# Substitutions in a minibinder for a DUF2262 domain-containing protein

The target is a DUF2262 domain-containing protein from Bacillota.

Target sequence: MTKEQLLSLWNADNWEVMSCGVYLTAHRAGKELHINCSDYTEAEVLAMPFWERLIQELDELDRQAHEILQKEFPDDEDIPGLALTDITIDKSGCYGTFSLCYDTGDSPAGELYLNVSFDEQFVPSPKVGYDTF

Starting binder: NELKKQVLSYETSMIRLYYKWKKSKKDASKLLDYIEKVIEFLKTQPKDVIDKFKKFQNEILDKIEKGGVSEKDMEKVIELKKKIKALN

In silico complex, binder last:
Amino acid sequence: MTKEQLLSLWNADNWEVMSCGVYLTAHRAGKELHINCSDYTEAEVLAMPFWERLIQELDELDRQAHEILQKEFPDDEDIPGLALTDITIDKSGCYGTFSLCYDTGDSPAGELYLNVSFDEQFVPSPKVGYDTF
Amino acid sequence: NELKKQVLSYETSMIRLYYKWKKSKKDASKLLDYIEKVIEFLKTQPKDVIDKFKKFQNEILDKIEKGGVSEKDMEKVIELKKKIKALN
Repeated sequence: MTKEQLLSLWNADNWEVMSCGVYLTAHRAGKELHINCSDYTEAEVLAMPFWERLIQELDELDRQAHEILQKEFPDDEDIPGLALTDITIDKSGCYGTFSLCYDTGDSPAGELYLNVSFDEQFVPSPKVGYDTF
Repeated sequence: NELKKQVLSYETSMIRLYYKWKKSKKDASKLLDYIEKVIEFLKTQPKDVIDKFKKFQNEILDKIEKGGVSEKDMEKVIELKKKIKALN
């Protein structure tokens, strides 16, 4: 697929190529969604086979991710309201085939992102990933 | 392996903080402080990891500078560029 086709598919208005990856800013339901393709080149990003399936299934994947987050934090009333802020796609597989990432805001340990990883069959891992900064 | 995960986590966190700054345009201090934290980590890493991150961090700092930042944040950008240059 071409860059223009991918940007159109995802309603994205930003395409940044940096030394550590390719980054686009999609728009979904009036909100920004950052797609971070770590350690990929432009050609590799455009060759990924799952872009159409990912956007088609995203609402269901988001629902599944929230379910997993709620199991991790069963008493947390803020989980249902967490907005999907990033999709991380990394060459190493440390974030699965892709991860749905949720910015929880500030915490005592700094700002916290919660990540739910999916495999190549779009099956989520039950283990929540944590990134603090 | 654990080092690979940590390197990727730093890389991912820098880009997430960059986009948060880019959206708000308020205050780059969280991003700049995190870049400094990563510089400390890089001091003990293999040369290929250092070289990759020097290029990436300079790209981010250049974008912050062009985006218009406070005098305080600009002083920090200059300081960090010097620290990055000093990495082996």

All structures and binding outcomes here are computed predictions, and none is measured in the laboratory.

## R16H and K63D

Binder R16, in helix 1, pairs with target D131 and contacts T88, C101, Y113, N115 and F133. Binder K63, in helix 3, pairs with target E16 and rests on M18. Would R16H and K63D hurt predicted binding?

Yes, they are predicted to hurt badly. H16 keeps the aromatic contacts and hydrogen-bonds to target D86 and Y113, but both salt bridges vanish, a plausible cost on this acidic surface. The starting design remains the parent, the best design so far.

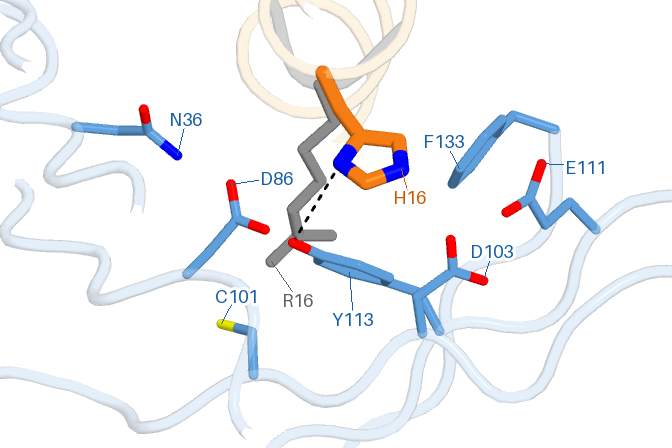
R16H near target D86, Y113 and F133, with the old side chain gray, the new one orange and target residues blue. Only one of the repeated predictions is pictured each time, with dashes for its possible hydrogen bonds; the text goes by what most predictions agree on, which may be fewer bonds.

## K22I and K63M

Binder K22 hydrogen-bonds to target N14 and, like K63, pairs with target E16. Do K22I and K63M loosen the binder's modelled hold?

Yes, the predicted hold is reduced. I22 makes no lasting contact, and M63 only grazes E16. Leaving that carboxylate without either lysine is the likely cost.

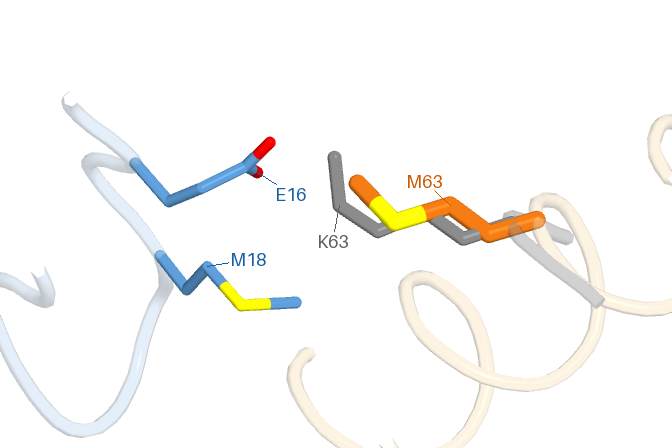
K63M beside target E16 and M18.

## T12L and K30R

Binder T12 only brushes target S38, T88 and Y95, while K30, in helix 2, pairs with target D106 and E111. Would T12L and K30R be expected to raise or lower binding?

Raise it, the prediction says, and this mutant becomes the parent. L12 nestles against target N36, T88 and Y95, while R30 keeps the same salt bridges. Leucine probably fills space that threonine leaves open, though its effect is not isolated.

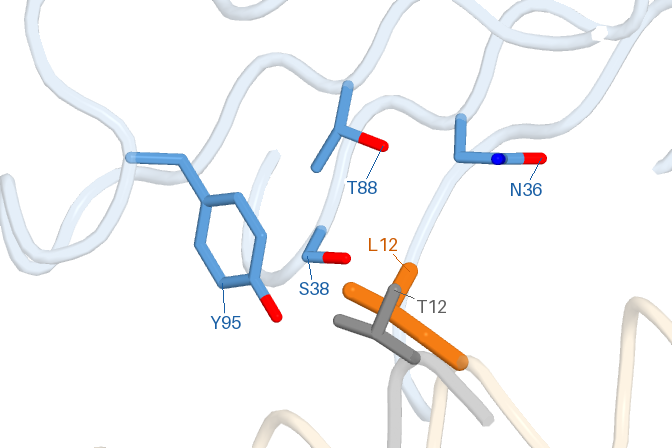
T12L among target N36, S38, T88 and Y95.

## K5R and Y19Q

In this parent, binder K5 skims target C94, and binder Y19 lies against target H34. Would K5R and Y19Q hurt modelled binding?

No, no real effect is predicted, so the parent stays. R5 makes only glancing contacts, including target Y95 and D131. Q19 stays against H34 and adds a hydrogen bond to it, suggesting that the aromatic ring is dispensable.

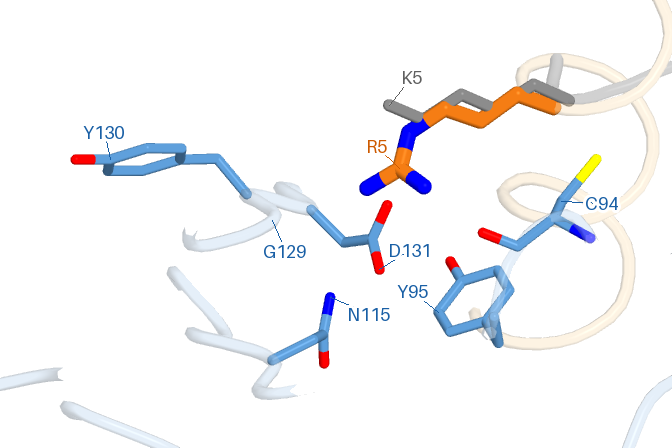
K5R near target C94, Y95 and D131.

## R16N and E71K

Binder R16 now pairs with target D86 and D131 and lies on Y113 and F133. Binder E71, in helix 4, has no stable target contact. Do R16N and E71K weaken the computed hold?

Yes, a weaker hold is predicted. K71 makes no lasting contact either, N16 just reaches Y113, and binder L17 and Y34 lose touch with F133. Asparagine is probably too short for this site.

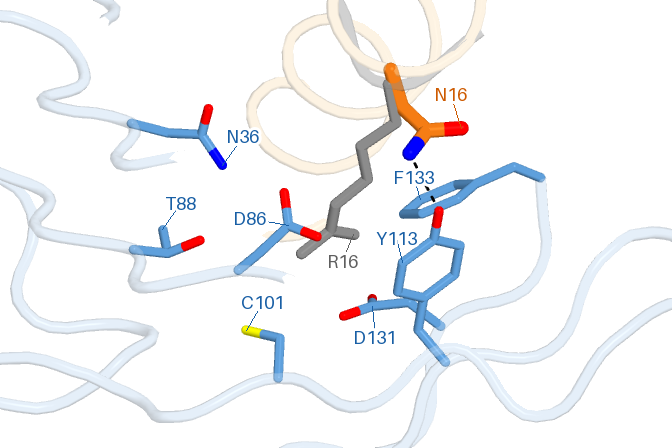
R16N near target D86, Y113, D131 and F133.

## S9A and E11D

Binder S9 grazes target D131, and binder E11 touches target C20 and hydrogen-bonds to Y23 and S38. Are S9A and E11D predicted to raise or lower binding?

They are expected to lower it. A9 loses its faint contact, while D11 keeps the same partners. Such small changes in contacts do not explain the decline.

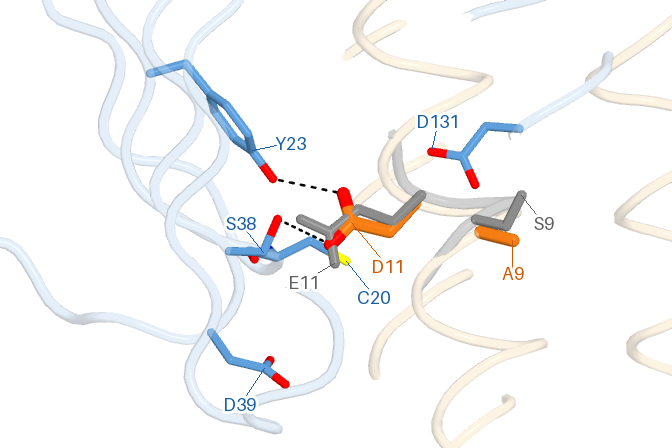
S9A and E11D with target C20, Y23, S38 and D131.

## K5R and F56K

Binder K5 skims target C94. Binder F56, in helix 3, covers target M18, C20 and Y23, and its backbone hydrogen-bonds to S19. Would K5R and F56K be expected to hurt binding?

Yes, a large loss is predicted, even though R5 gains a salt bridge to target D131. K56 touches C20 and hydrogen-bonds to Y23 but gives up M18 and S19. Replacing a ring with a charge on this largely nonpolar patch is the likely cause.

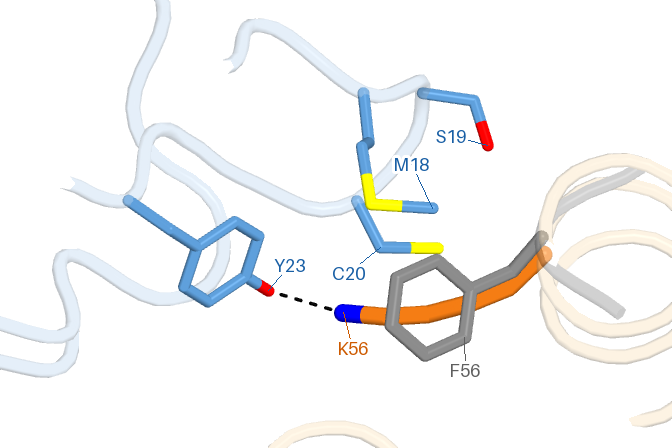
F56K beside target M18, S19, C20 and Y23.

## K23I and F56T

Binder K23 lightly touches target E32, and binder F56 spans target M18, C20 and Y23. Do K23I and F56T reduce the predicted hold?

Yes, the modelled hold is reduced. I23 settles against E32, but T56 reaches only C20. Threonine seems too small to cover the patch.

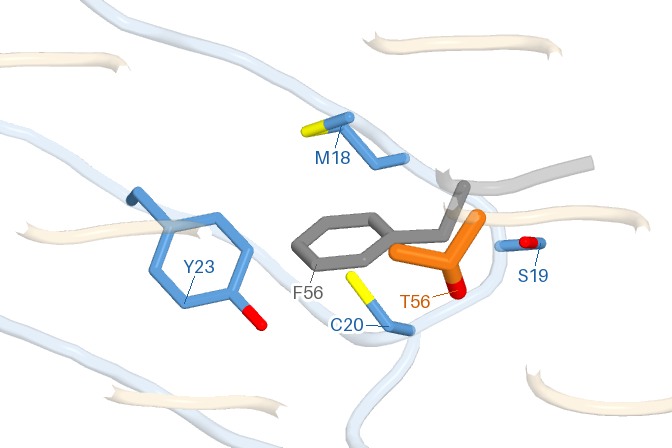
F56T beside target M18, S19, C20 and Y23.

## L8R and S13L

Binder L8 rests on target D90 and Y95, and binder S13 on target F133. Would L8R and S13L be expected to raise or lower binding?

Neither; predicted binding is about the same, and the parent stays. R8 pairs with target D39 and D90, and L13 contacts Y113 as well as F133. These gains may be offset elsewhere, as binder R16 slips off F133.

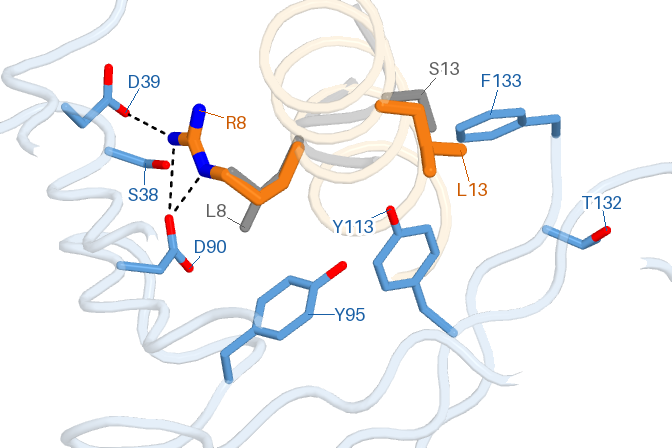
L8R and S13L with target D39, D90, Y95, Y113 and F133.

## L8E and R16M

Binder L8 touches target D90 and Y95, while R16 links target D86 and D131 across Y113 and F133. Would L8E and R16M hurt predicted binding?

No, little change is expected, and the parent is kept. E8 sits near the like charges of D39 and D90 but touches target S92 and C94, as binder K4 now does. M16 lies against D86, C101, Y113 and F133. A long, flexible side chain may make up for the lost salt bridges through packing, though K4 could also be compensating.

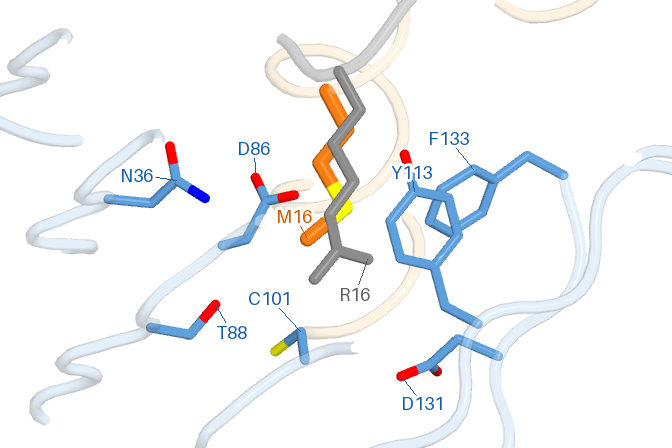
R16M among target D86, C101, Y113 and F133.

## L12T and K52M

Binder L12 fits against target N36, T88 and Y95. Binder K52 touches target C20 and pairs with D39. Do L12T and K52M loosen the modelled hold?

Yes, it is predicted to loosen. T12 returns to glancing contacts, and M52 keeps C20 but cannot form the salt bridge. This fits a preference for leucine at 12, although either loss could contribute.

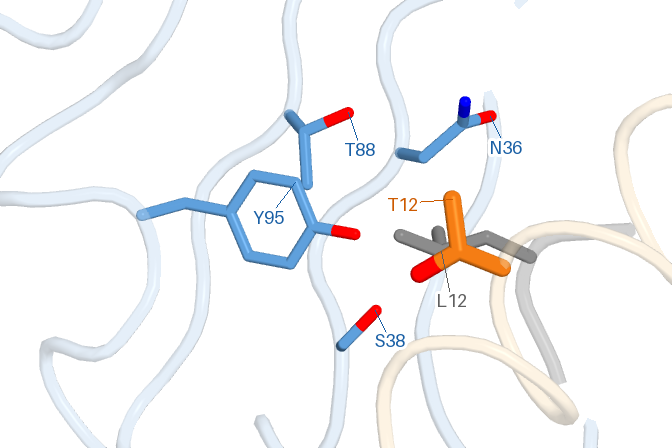
L12T among target N36, S38, T88 and Y95.

## R16Q and E59M

Binder R16 engages target D86, D131, Y113 and F133. Binder E59 rests on target M18 and hydrogen-bonds to both the side chain and backbone of S19. Would R16Q and E59M be expected to raise or lower binding?

Lower it sharply, by prediction. The binder cannot be placed reliably, so its new contacts are unknown. Removing polar anchors from helices 1 and 3 together may be too much.

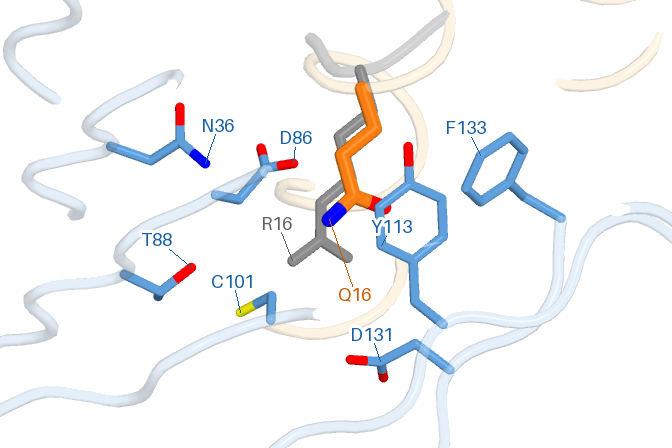
R16Q with target D86, Y113, D131 and F133.

## K55E and F56S

Binder K55 leans on target S19, beside F56 on the patch of target M18, C20 and Y23. Would K55E and F56S hurt computed binding?

Yes, they are predicted to hurt. E55 still touches S19, and S56 keeps the backbone hydrogen bond and C20, but loses M18 and Y23. The missing ring is again the likeliest reason.

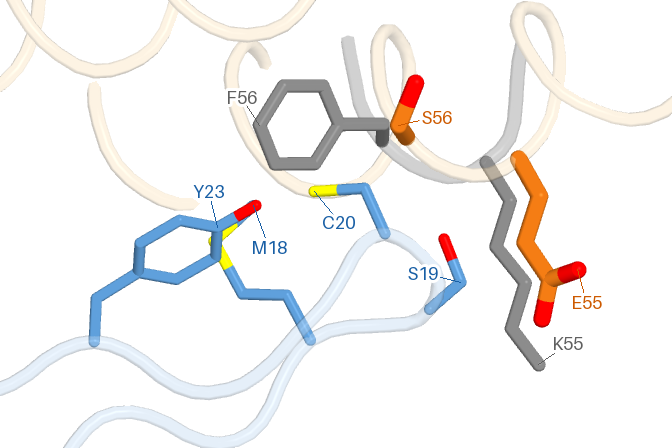
K55E and F56S beside target M18, S19, C20 and Y23.

## R16L and K23Y

Binder R16 pairs with target D86 and D131 and lies on Y113 and F133, while binder K23 grazes target E32. Do R16L and K23Y weaken the predicted hold?

Yes, the computed hold is weaker, although the new tyrosine spreads over target T25, E32 and H34. L16 touches D86, Y113 and F133 but forms no salt bridge. Unlike methionine it misses target C101, so its shorter, branched shape may compensate less well.

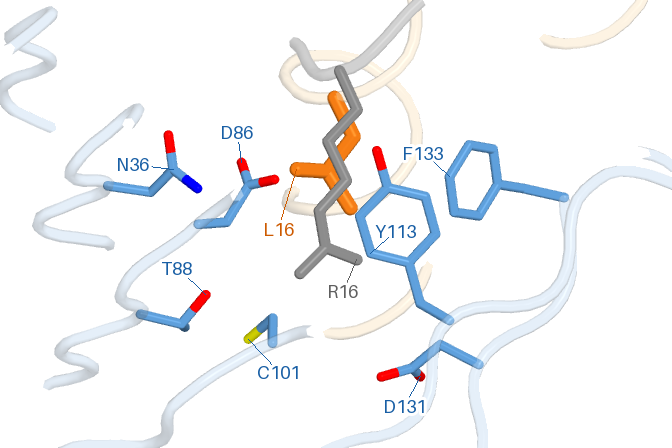
R16L near target D86, C101, Y113 and F133.

## L8F and L12I

Binder L8 contacts target D90 and Y95, and L12 contacts target N36, T88 and Y95. Are L8F and L12I predicted to raise or lower binding?

Lower it, the prediction says. F8 lies against target S38, D39 and S92, and I12 keeps only T88, so neither reaches Y95. Isoleucine, like threonine, branches close to the backbone, which may suit position 12 poorly. The bulky F8 could also be responsible.

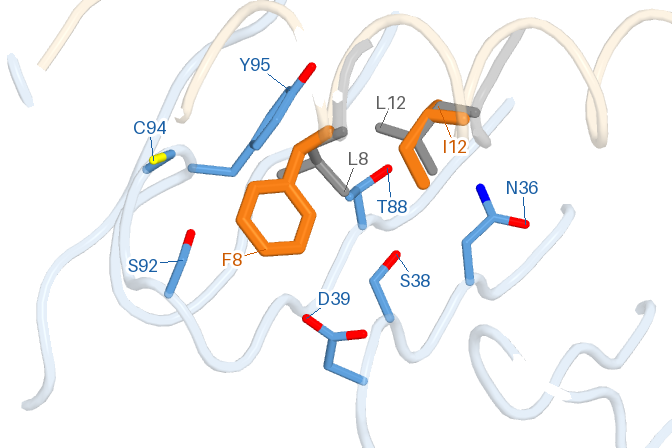
L8F and L12I among target N36, S38, D39, T88, S92 and Y95.

## L8A and Y19Q

Binder L8 sits on target D90 and Y95, and binder Y19 on target H34. Would L8A and Y19Q be expected to hurt binding?

No, they are actually predicted to help, and this mutant becomes the parent. A8 touches target C94, binder K4 gains contacts with target S92 and C94, and Q19 keeps H34 while hydrogen-bonding to N36. Since Y19Q brings no gain alongside K5R, the small alanine may matter, perhaps by letting the start of helix 1 settle closer.

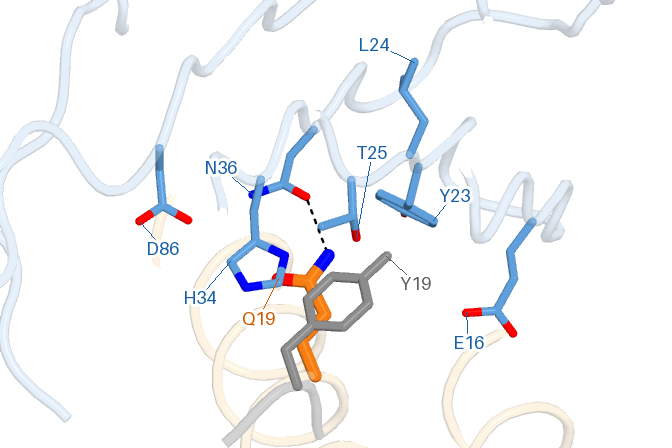
Y19Q near target Y23, H34 and N36.

## K5R and Q57M

Binder K5 now touches target C94, hydrogen-bonds to Y95 and pairs with D131. Binder Q57 has no stable target contact. Do K5R and Q57M reduce the modelled hold?

No, the predicted hold is essentially unaffected, and the parent stays. R5 keeps those partners and adds a hydrogen bond to the backbone of target Y130, while M57 makes no lasting contact. Lysine apparently does the job already.

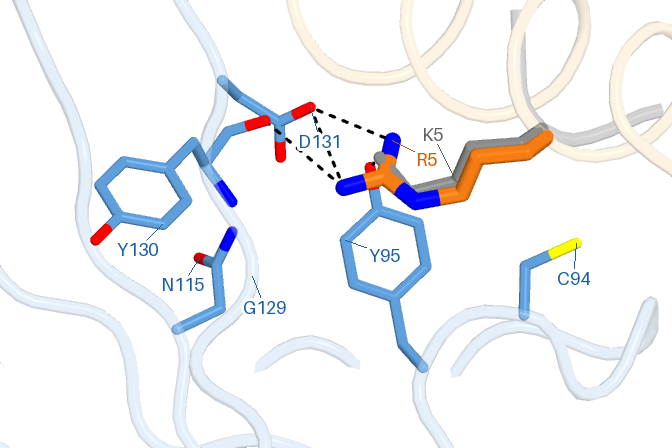
K5R beside target C94, Y95, Y130 and D131.

## R16L and I60F

Binder R16 pairs with target D86 and D131, hydrogen-bonds to T88 and rests on Y113 and F133. Binder I60 brushes target M18. Would R16L and I60F be expected to raise or lower binding?

They are predicted to lower it. F60 sits more fully on M18, but L16 keeps only the aromatic contacts, and binder L12 loses target N36. The lost polar bonds probably outweigh the added packing.

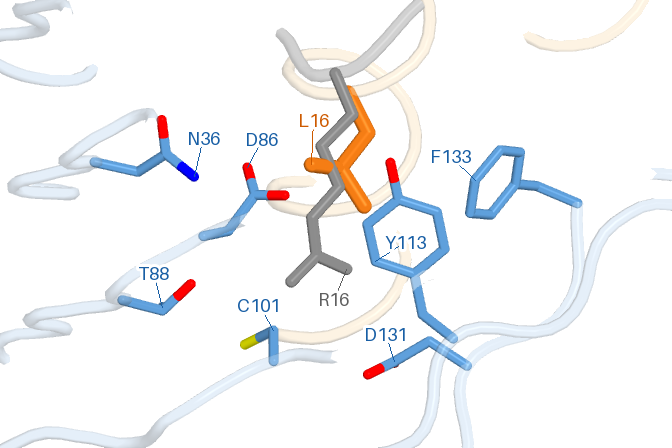
R16L near target D86, T88, Y113, D131 and F133.

## What the target wants from a binder

The best design carries L8A, T12L, Y19Q and K30R. It has a confidently modelled interface and is predicted to bind far better than the starting design.

Final binder: NELKKQVASYELSMIRLYQKWKKSKKDASRLLDYIEKVIEFLKTQPKDVIDKFKKFQNEILDKIEKGGVSEKDMEKVIELKKKIKALN

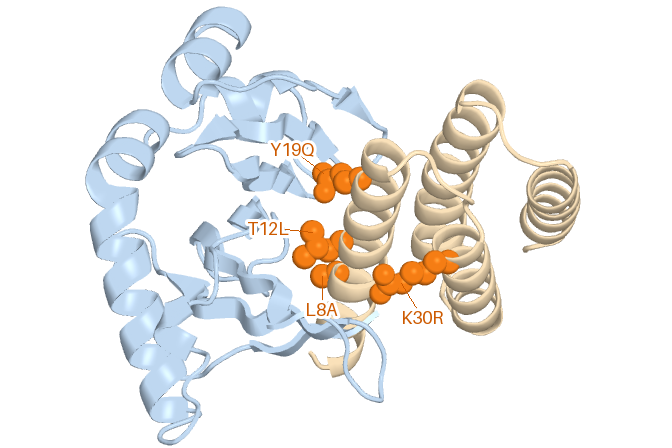
The final complex, with the target pale blue, the binder pale orange and the side chains that differ from the start as orange spheres.

Because the substitutions come in pairs, each single preference is an inference. On binder helix 1, the predictions favor leucine at 12, against target N36, T88 and Y95, and arginine at 16, reaching target D86 and D131 across Y113 and F133. Methionine is the only replacement at 16 found in a mutant that holds level. Alanine at 8 with glutamine at 19 is favored, while lysine and arginine look interchangeable at 5.

On helix 3, the predictions favor phenylalanine at 56 over target M18 and C20, with glutamate at 59 hydrogen-bonding to target S19. They also favor keeping positive charges beside the target's acids: binder K22 and K63 at target E16, binder K52 at target D39, and binder R30 at target E111.

They disfavor threonine or isoleucine at 12, shorter side chains at 16, small or charged ones at 56, and stripping the lysines from around target E16. Extra contacts alone do not guarantee better predicted binding.